Minibinder Mutations Against a 2'-5' RNA Ligase

The target was a 2'-5' RNA ligase from Cytophagales.

Target sequence: MSTEKPLYFVAIVPPEPIYAQVVSFKEDMARRFGSKAALKSPPHITLHMPFRYREDREDRLCEVLQQAMIGFEPFEIIHDGFSAFAPRVIYVDVEDSEPLQAFRESVVKTMRHGLKLLNADYKDRPFHPHMTIAFRDLRKAAFYEAWAQYQTKPYAASWQVDQVSLLKHTGKEWCTYRHFR

Starting minibinder sequence: MDDPDFDDENWTLDEILAAMFAIEFMLLSESGLTDEEQLELIARFRRARRAAAELTGEDPAAF

Predicted complex (target, then binder):
């Protein structure tokens, strides 16, 4: 039997209509500014960075993620326009909040202990929530063209986080694979 | 070389440092990367660090 170790990551994924709106921003980045890399994943806010895990042990992975939801209470995500890291990254802004920080900490801690992941991800890292729409293949000139428009572009939205998602790489793209409530 | 960070003419030191910072952000905060994509970003970071060192005459480790 296969001993493959696919790539996974853990995120929160917005509901409609925010999902489709963010997809439209990614499509605009590809069409007008030549940055298509963000289309390889659904809209998301990352909680746990990518890791490899044995596919024949996915039941354990799912069990640990379900444990991270013990005591979970829904909280609000607020978007207000766009932000950037010049000259490469443009993203939908995410208002930082104590519930979001605490939830991310809980997920990372629960996964670290439950899955015994052996990488640098168990080091404490600052959490900067964001929802990327253009990044690694955005060229400098295209960045400044895009940012001139997106810097002042209005976008206001909010949604309730009521689940966490496991994403899995198919070999071609990232897909939402499982949800946990 | 197909390196988006150096496709343009006349990168200033400030622009090179900003590119390094953005690559570091992607490596630390972006989840939509495969292993190969992460390795490519590391290579881009190293090239940018070398460019900053050449421009300033300093050791690459200073960056």
């Amino acid at each position: 039997m296969s001993t493959e170790k696919p790539l996974y990551f853990v995120a929160i994924v917005p509901p409609e209509p925010i999902y489709a709106q963010v997809v439209s921003f990614k499509e605009d980045m590809a069409r007008r500014f030549g940055s298509k890399a963000a289309l390889k994943s659904p809209p998301h806010i990352t909680l746990h960075m990518p890791f490899r895990y044995r596919e024949d042990r996915e039941d354990r992975l799912c069990e640990v993620l379900q444990q991270a939801m013990i005591g979970f209470e829904p909280f609000e995500i607020i978007h207000d326009g766009f932000s950037a890291f010049a000259p490469r990254v443009i993203y939908v802004d995410v208002e930082d909040s104590e519930p979001l920080q605490a939830f991310r900490e809980s997920v990372v801690k629960t996964m670290r202990h439950g899955l015994k992941l052996l990488n640098a991800d168990y080091k404490d890292r600052p959490f900067h929530p964001h929802m990327t729409i253009a990044f690694r293949d955005l060229r400098k000139a295209a960045f400044y063209e895009a940012w001139a428009q997106y810097q002042t572009k209005p976008y206001a939205a909010s949604w309730q986080v009521d689940q966490v998602s496991l994403l899995k790489h198919t070999g071609k793209e990232w897909c939402t694979y499982r949800h946990f409530r | 070389m197909d390196d988006p960070d150096f496709d343009d003419e006349n990168w200033t030191l400030d622009e090179i440092l900003a590119a390094m910072f953005a690559i570091e952000f992607m490596l630390l905060s972006e989840s939509g990367l495969t292993d190969e994509e992460q390795l490519e970003l590391i290579a881009r970071f190293r090239r940018a660090r070398r460019a900053a060192a050449e421009l300033t005459g300093e050791d690459p480790a200073a960056f």

Every structure and effect described here was predicted by computation rather than measured.

Mutant 1. M26I changed a methionine in the binder's first helix that lay against target residues R88, V89, F135 and R136. Following this mutation, the binder was predicted to bind more weakly than the starting design, which remained the baseline. No reliable bound structure emerged. Isoleucine branches close to the backbone and may have fitted poorly where flexible methionine reached between several neighbours.

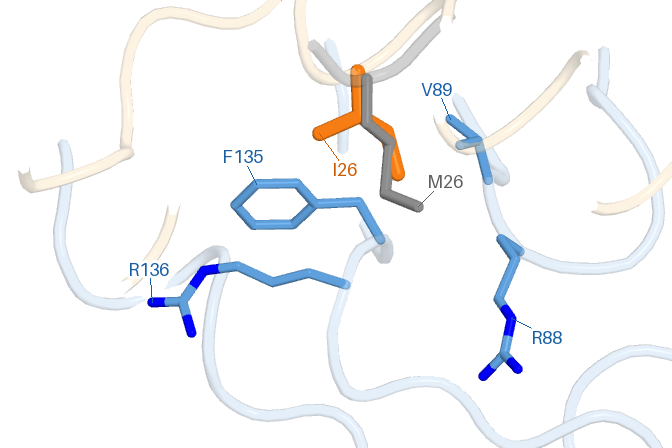
M26I, with the old side chain in gray, the new one in orange, and target residues R88, V89, F135 and R136 in blue. Throughout, dashed lines are the polar contacts of just the one model drawn; the text goes by what most predictions agree on, which may be fewer bonds.

Mutant 2. I16E, F25Y and L33M were made together. In the first helix, I16 had no steady partner and F25 touched the target's F85, V89 and H130, while loop residue L33 met target F135. Per the model, the combination probably lowered affinity greatly. The binder's placement became uncertain, and the loss could not be assigned to any one mutation.

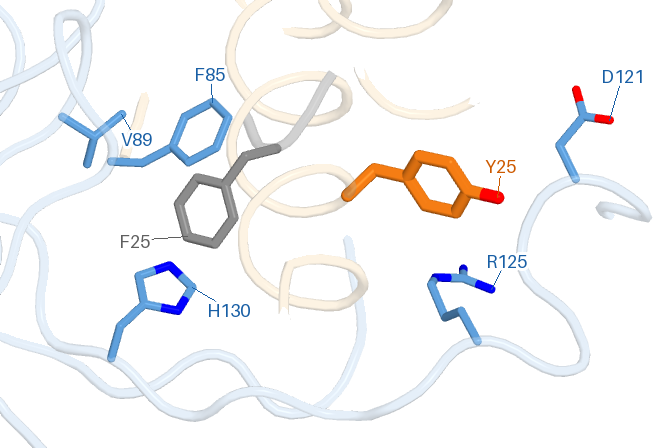
F25Y with target residues F85, V89, D121, R125 and H130.

Mutant 3. L33R put a positive charge in place of the loop leucine that rested on target F135. With L33R, the design likely ranked far below the baseline as a binder. Its contacts were unresolved, but a long, charged side chain was plausibly a poor substitute for leucine against a nonpolar ring.

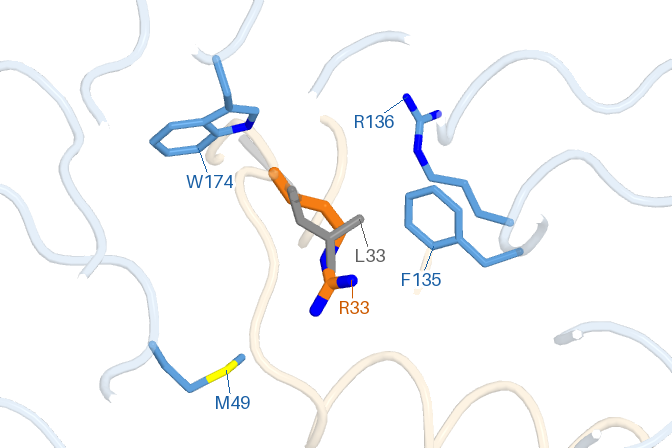
L33R overlaid on the baseline pose, with target M49, F135, R136 and W174.

Mutant 4. D35Y replaced an aspartate in the second helix that formed a salt bridge with target R52. When the mutant was compared with the baseline, its predicted binding was judged far worse. The model could not place it reliably. Neutral tyrosine cannot form that ion pair, which may explain the loss.

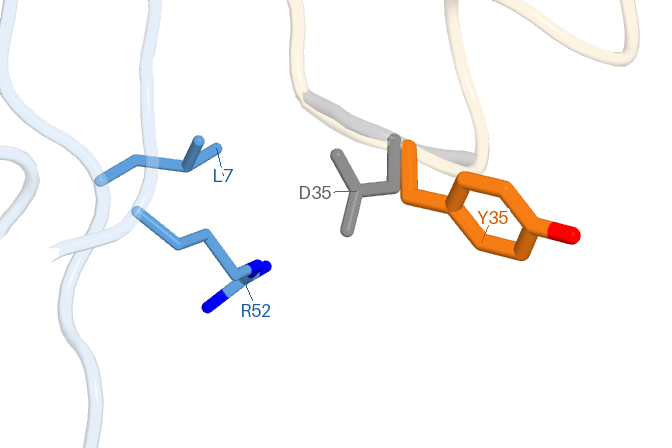
D35Y overlaid on the baseline pose, with target L7 and R52.

Mutant 5. F25M removed the first-helix ring that sat against the target's F85, V89 and H130. After F25M, the binder was expected to hold the target far more loosely than the baseline did. No dependable contacts could be read. Methionine is also hydrophobic, so the flat shape of phenylalanine probably mattered.

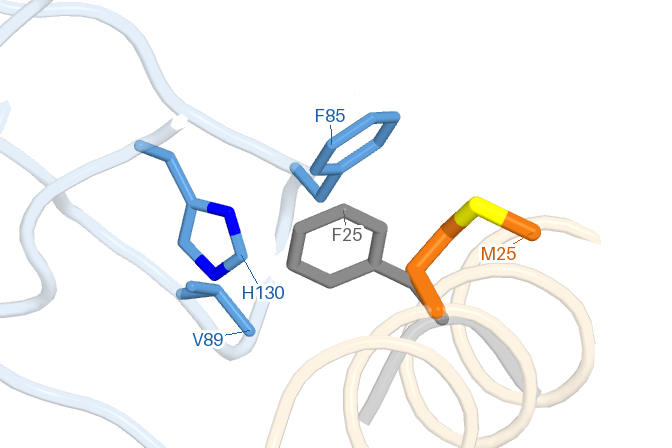
F25M overlaid on the baseline pose, with target F85, V89 and H130.

Mutant 6. E37Q altered a second-helix glutamate that lay along target R136 and formed a salt bridge with it. Following E37Q, the modelled complex showed severely impaired binding. Its geometry was uncertain, but since glutamine nearly matches glutamate in size, the missing charge was the likely cause.

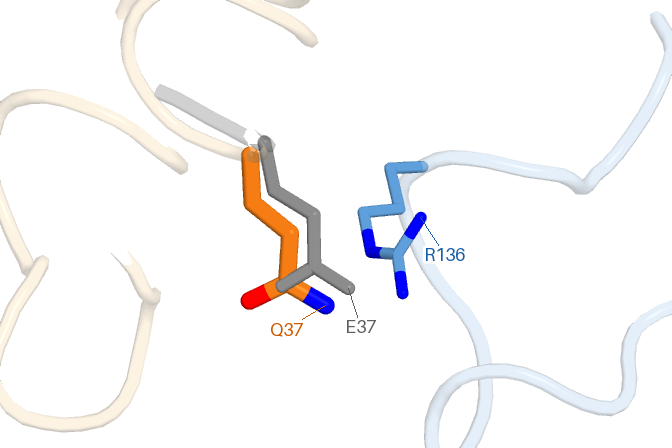
E37Q overlaid on the baseline pose, with target R136.

Mutant 7. W11F exchanged the aromatic residue in the loop before the first helix, where it touched target P87 and K140. Following this mutation, the binder was predicted to bind much more weakly than the baseline. No clear binding mode emerged. A single ring may have covered too little of the proline and the lysine's hydrocarbon chain.

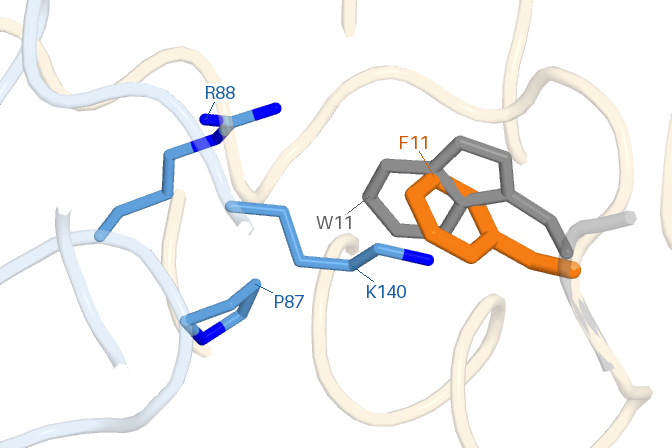
W11F overlaid on the baseline pose, with target P87, R88 and K140.

Mutant 8. M26L substituted leucine for the methionine nestled among the target's R88, V89, F135 and R136. Per the model, M26L probably reduced affinity sharply. The bound arrangement was unresolved. Both branched replacements had now fared poorly, suggesting that this site suited a long, unbranched chain.

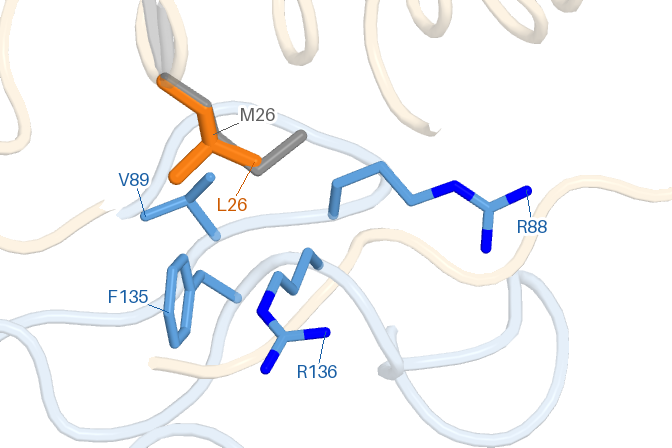
M26L overlaid on the baseline pose, with target R88, V89, F135 and R136.

Mutant 9. A18V enlarged a first-helix alanine that only grazed target A86 and P87. With A18V, predicted binding fell far below that of the baseline. The new contacts could not be established. Valine may have crowded the target loop, or its lower helix propensity may have unsettled the binder.

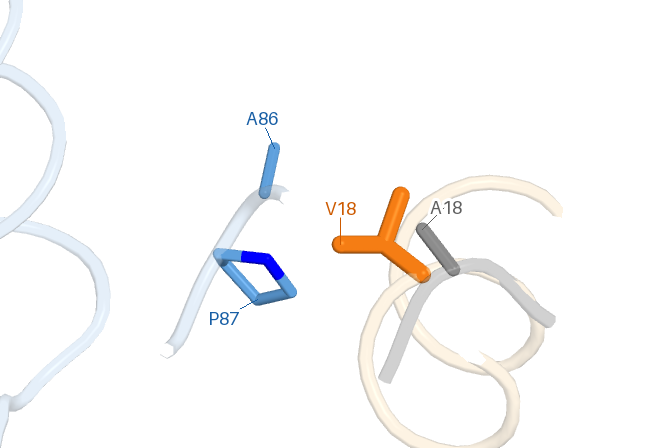
A18V overlaid on the baseline pose, with target A86 and P87.

Mutant 10. S31M changed a serine in the loop between the helices, which touched target F9, T46 and P50 and hydrogen-bonded to target H44 and T46. Against the baseline, the mutant's computed binding was judged much worse. It had no trustworthy pose. Methionine lacked the hydroxyl and was probably too bulky for this site.

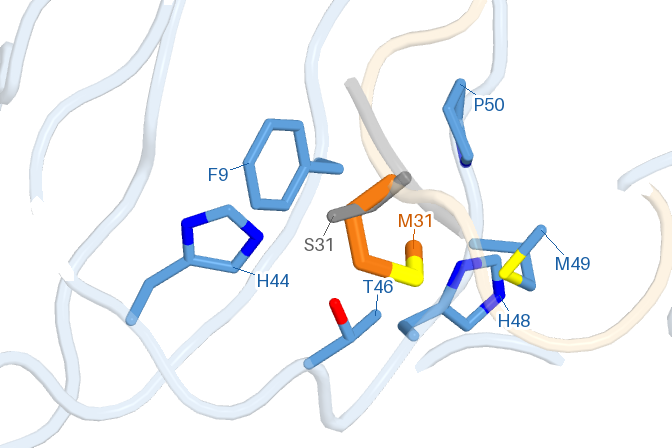
S31M overlaid on the baseline pose, with target F9, H44, T46 and P50.

Mutant 11. D5F replaced an aspartate in the N-terminal loop that formed a salt bridge with target R88. After D5F, the binder was predicted to grip the target far more loosely than the baseline did. Its position was uncertain. Losing the charge near a basic patch, or adding a hydrophobic ring to a polar loop, could have been responsible.

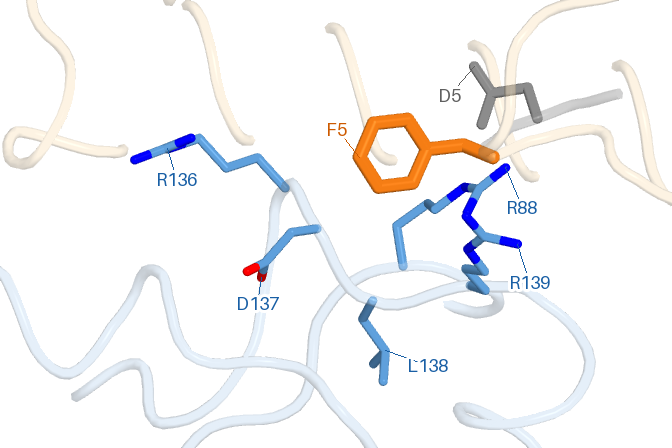
D5F with target residues R88, R136, D137, L138 and R139.

Mutant 12. F25T put a small polar residue where phenylalanine met the target's F85, V89 and H130. Following F25T, the modelled complex showed greatly impaired binding. No reliable structure resulted. As with methionine, the likely cost was the missing aromatic surface, and threonine is also less suited to a helix.

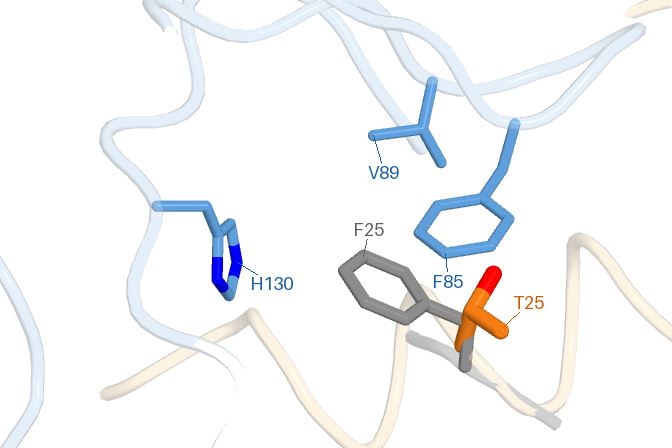
F25T overlaid on the baseline pose, with target F85, V89 and H130.

Mutant 13. E15D shortened a first-helix glutamate that leaned on target K140 and paired with its charge. Following E15D, the binder was predicted to bind more strongly, and this mutant became the baseline. D15 kept the salt bridge but lost the packing, and binder A19 eased away from target P87. The shorter acid may have formed its ion pair with less loss of freedom, though the contacts alone did not explain the gain.

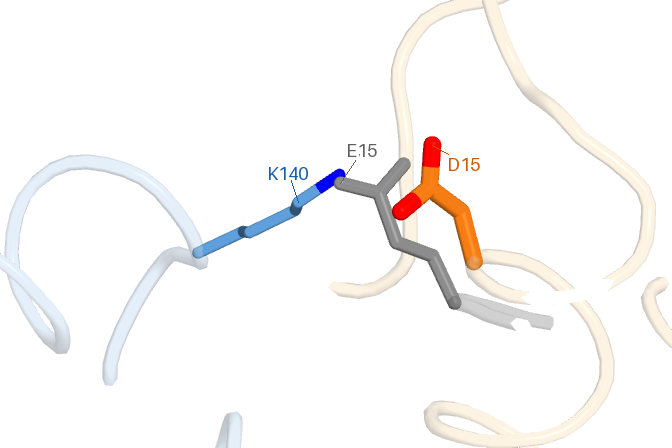
E15D with target residue K140.

Mutant 14. L28F, E30D and S31G were combined. L28, in the first helix, touched target R125 and made a backbone hydrogen bond to it. In the following loop, E30 hydrogen-bonded to target H130 and T132 and lay against T132 and F135, while S31 contacted target F9, H44, T46 and P50. Per the model, the set probably boosted affinity, and all three mutations joined E15D in the baseline. F28 still touched R125, without the hydrogen bond. D30 kept the bond to T132 and the contact with F135, G31 made only a backbone hydrogen bond to T46, and binder T34 gained contact with target L7. Smaller residues may have let the loop settle differently, but no mutation could be credited individually.

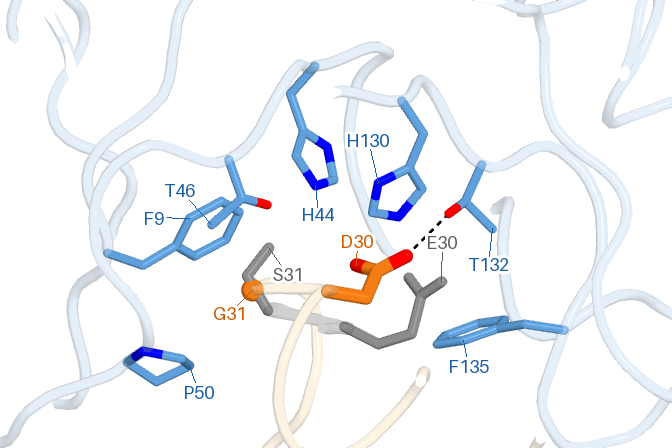
S31G and E30D with target residues F9, H44, T46, P50, H130, T132 and F135.

Mutant 15. E40D shortened a second-helix glutamate that only brushed target R136. With E40D, the design was predicted to rank alongside the baseline, and the mutation was not retained. D40 had no lasting target contact, consistent with a peripheral position where either acid contributed little.

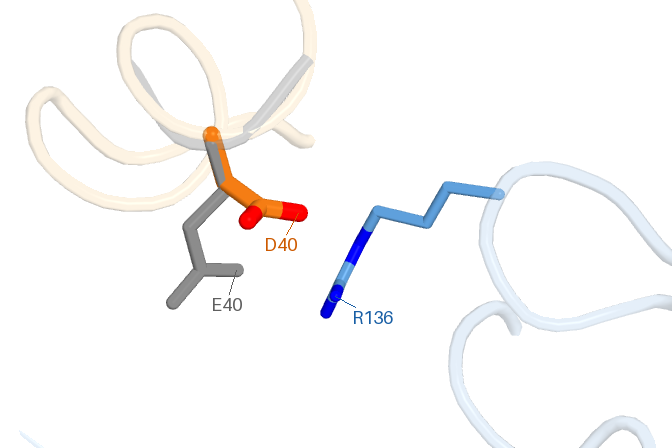
E40D with target residue R136.

Mutant 16. A19D introduced an acid at a first-helix position that by then made only glancing contact with target P87. The mutant's computed binding was judged better, and it became the new baseline. D19 lay against target P87 and R88 and formed a salt bridge with R88. The binder's N10 gained a backbone hydrogen bond to target K140, and its W11 regained contact with P87. Meanwhile, the binder's tail lost the salt bridges from D2 to target R139 and from D5 to R88, along with the backbone bond from P4 to R88. An acid held on a helix may have been a steadier partner for R88 than one on a flexible tail.

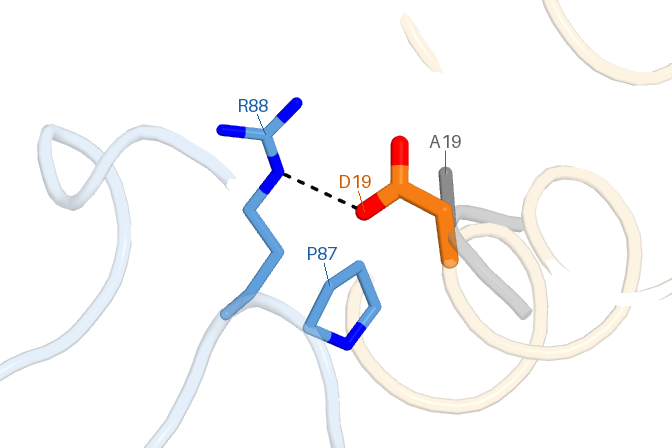
A19D with target residues P87 and R88.

Mutant 17. N10T changed the loop asparagine whose backbone hydrogen-bonded to target K140. After N10T, the binder was expected to hold the target about as tightly as the baseline, which stayed unchanged. T10 preserved the bond, and binder D7 gained contact with target R139. The exchange probably mattered little because the bond used the main chain.

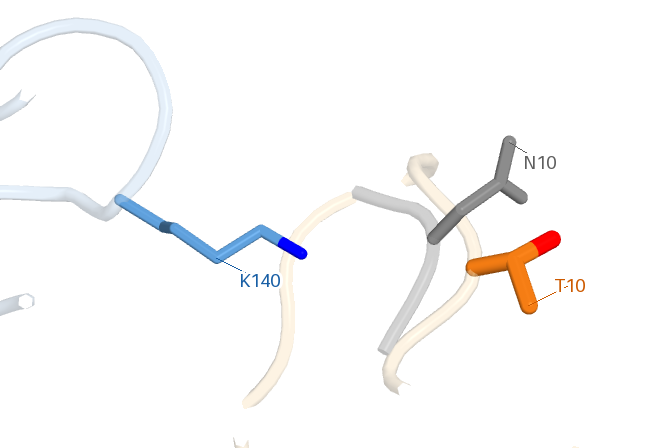
N10T with target residue K140.

The best design was mutant 16, which carried E15D, A19D, L28F, E30D and S31G. Its predicted binding was far better than that of the starting design, and its interface was modelled with confidence.

Final sequence: MDDPDFDDENWTLDDILADMFAIEFMLFSDGGLTDEEQLELIARFRRARRAAAELTGEDPAAF

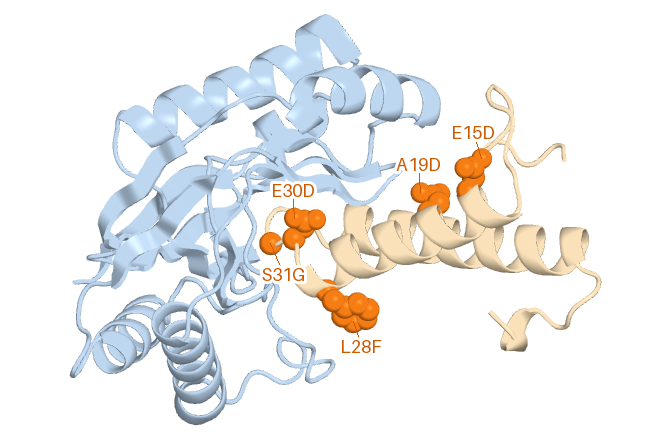
The whole final complex, with the target in pale blue, the binder in pale orange and side chains that differ from the start as orange spheres.

Against this target, the predictions favored closely fitted hydrophobic residues surrounded by acids. The preferred binder residues were phenylalanine at 25 against target F85, V89 and H130, unbranched methionine at 26 among target R88, V89, F135 and R136, tryptophan at 11 against target P87 and K140, and leucine at 33 on target F135. Around them, binder D15, D19, D35 and E37 paired with the target's K140, R88, R52 and R136, respectively. Small residues at 30 and 31, hydrogen-bonded to target T132 and T46, were favored together with F28, though only as a set.

The predictions disfavored branching at binder position 26, smaller side chains at 11 and 25, a positive charge at 33 and added bulk at 18 or 31. They also disfavored removing the acids at 35 and 37, or at 5 while it still paired with target R88. Conservative exchanges at 10 and 40 made no appreciable predicted difference.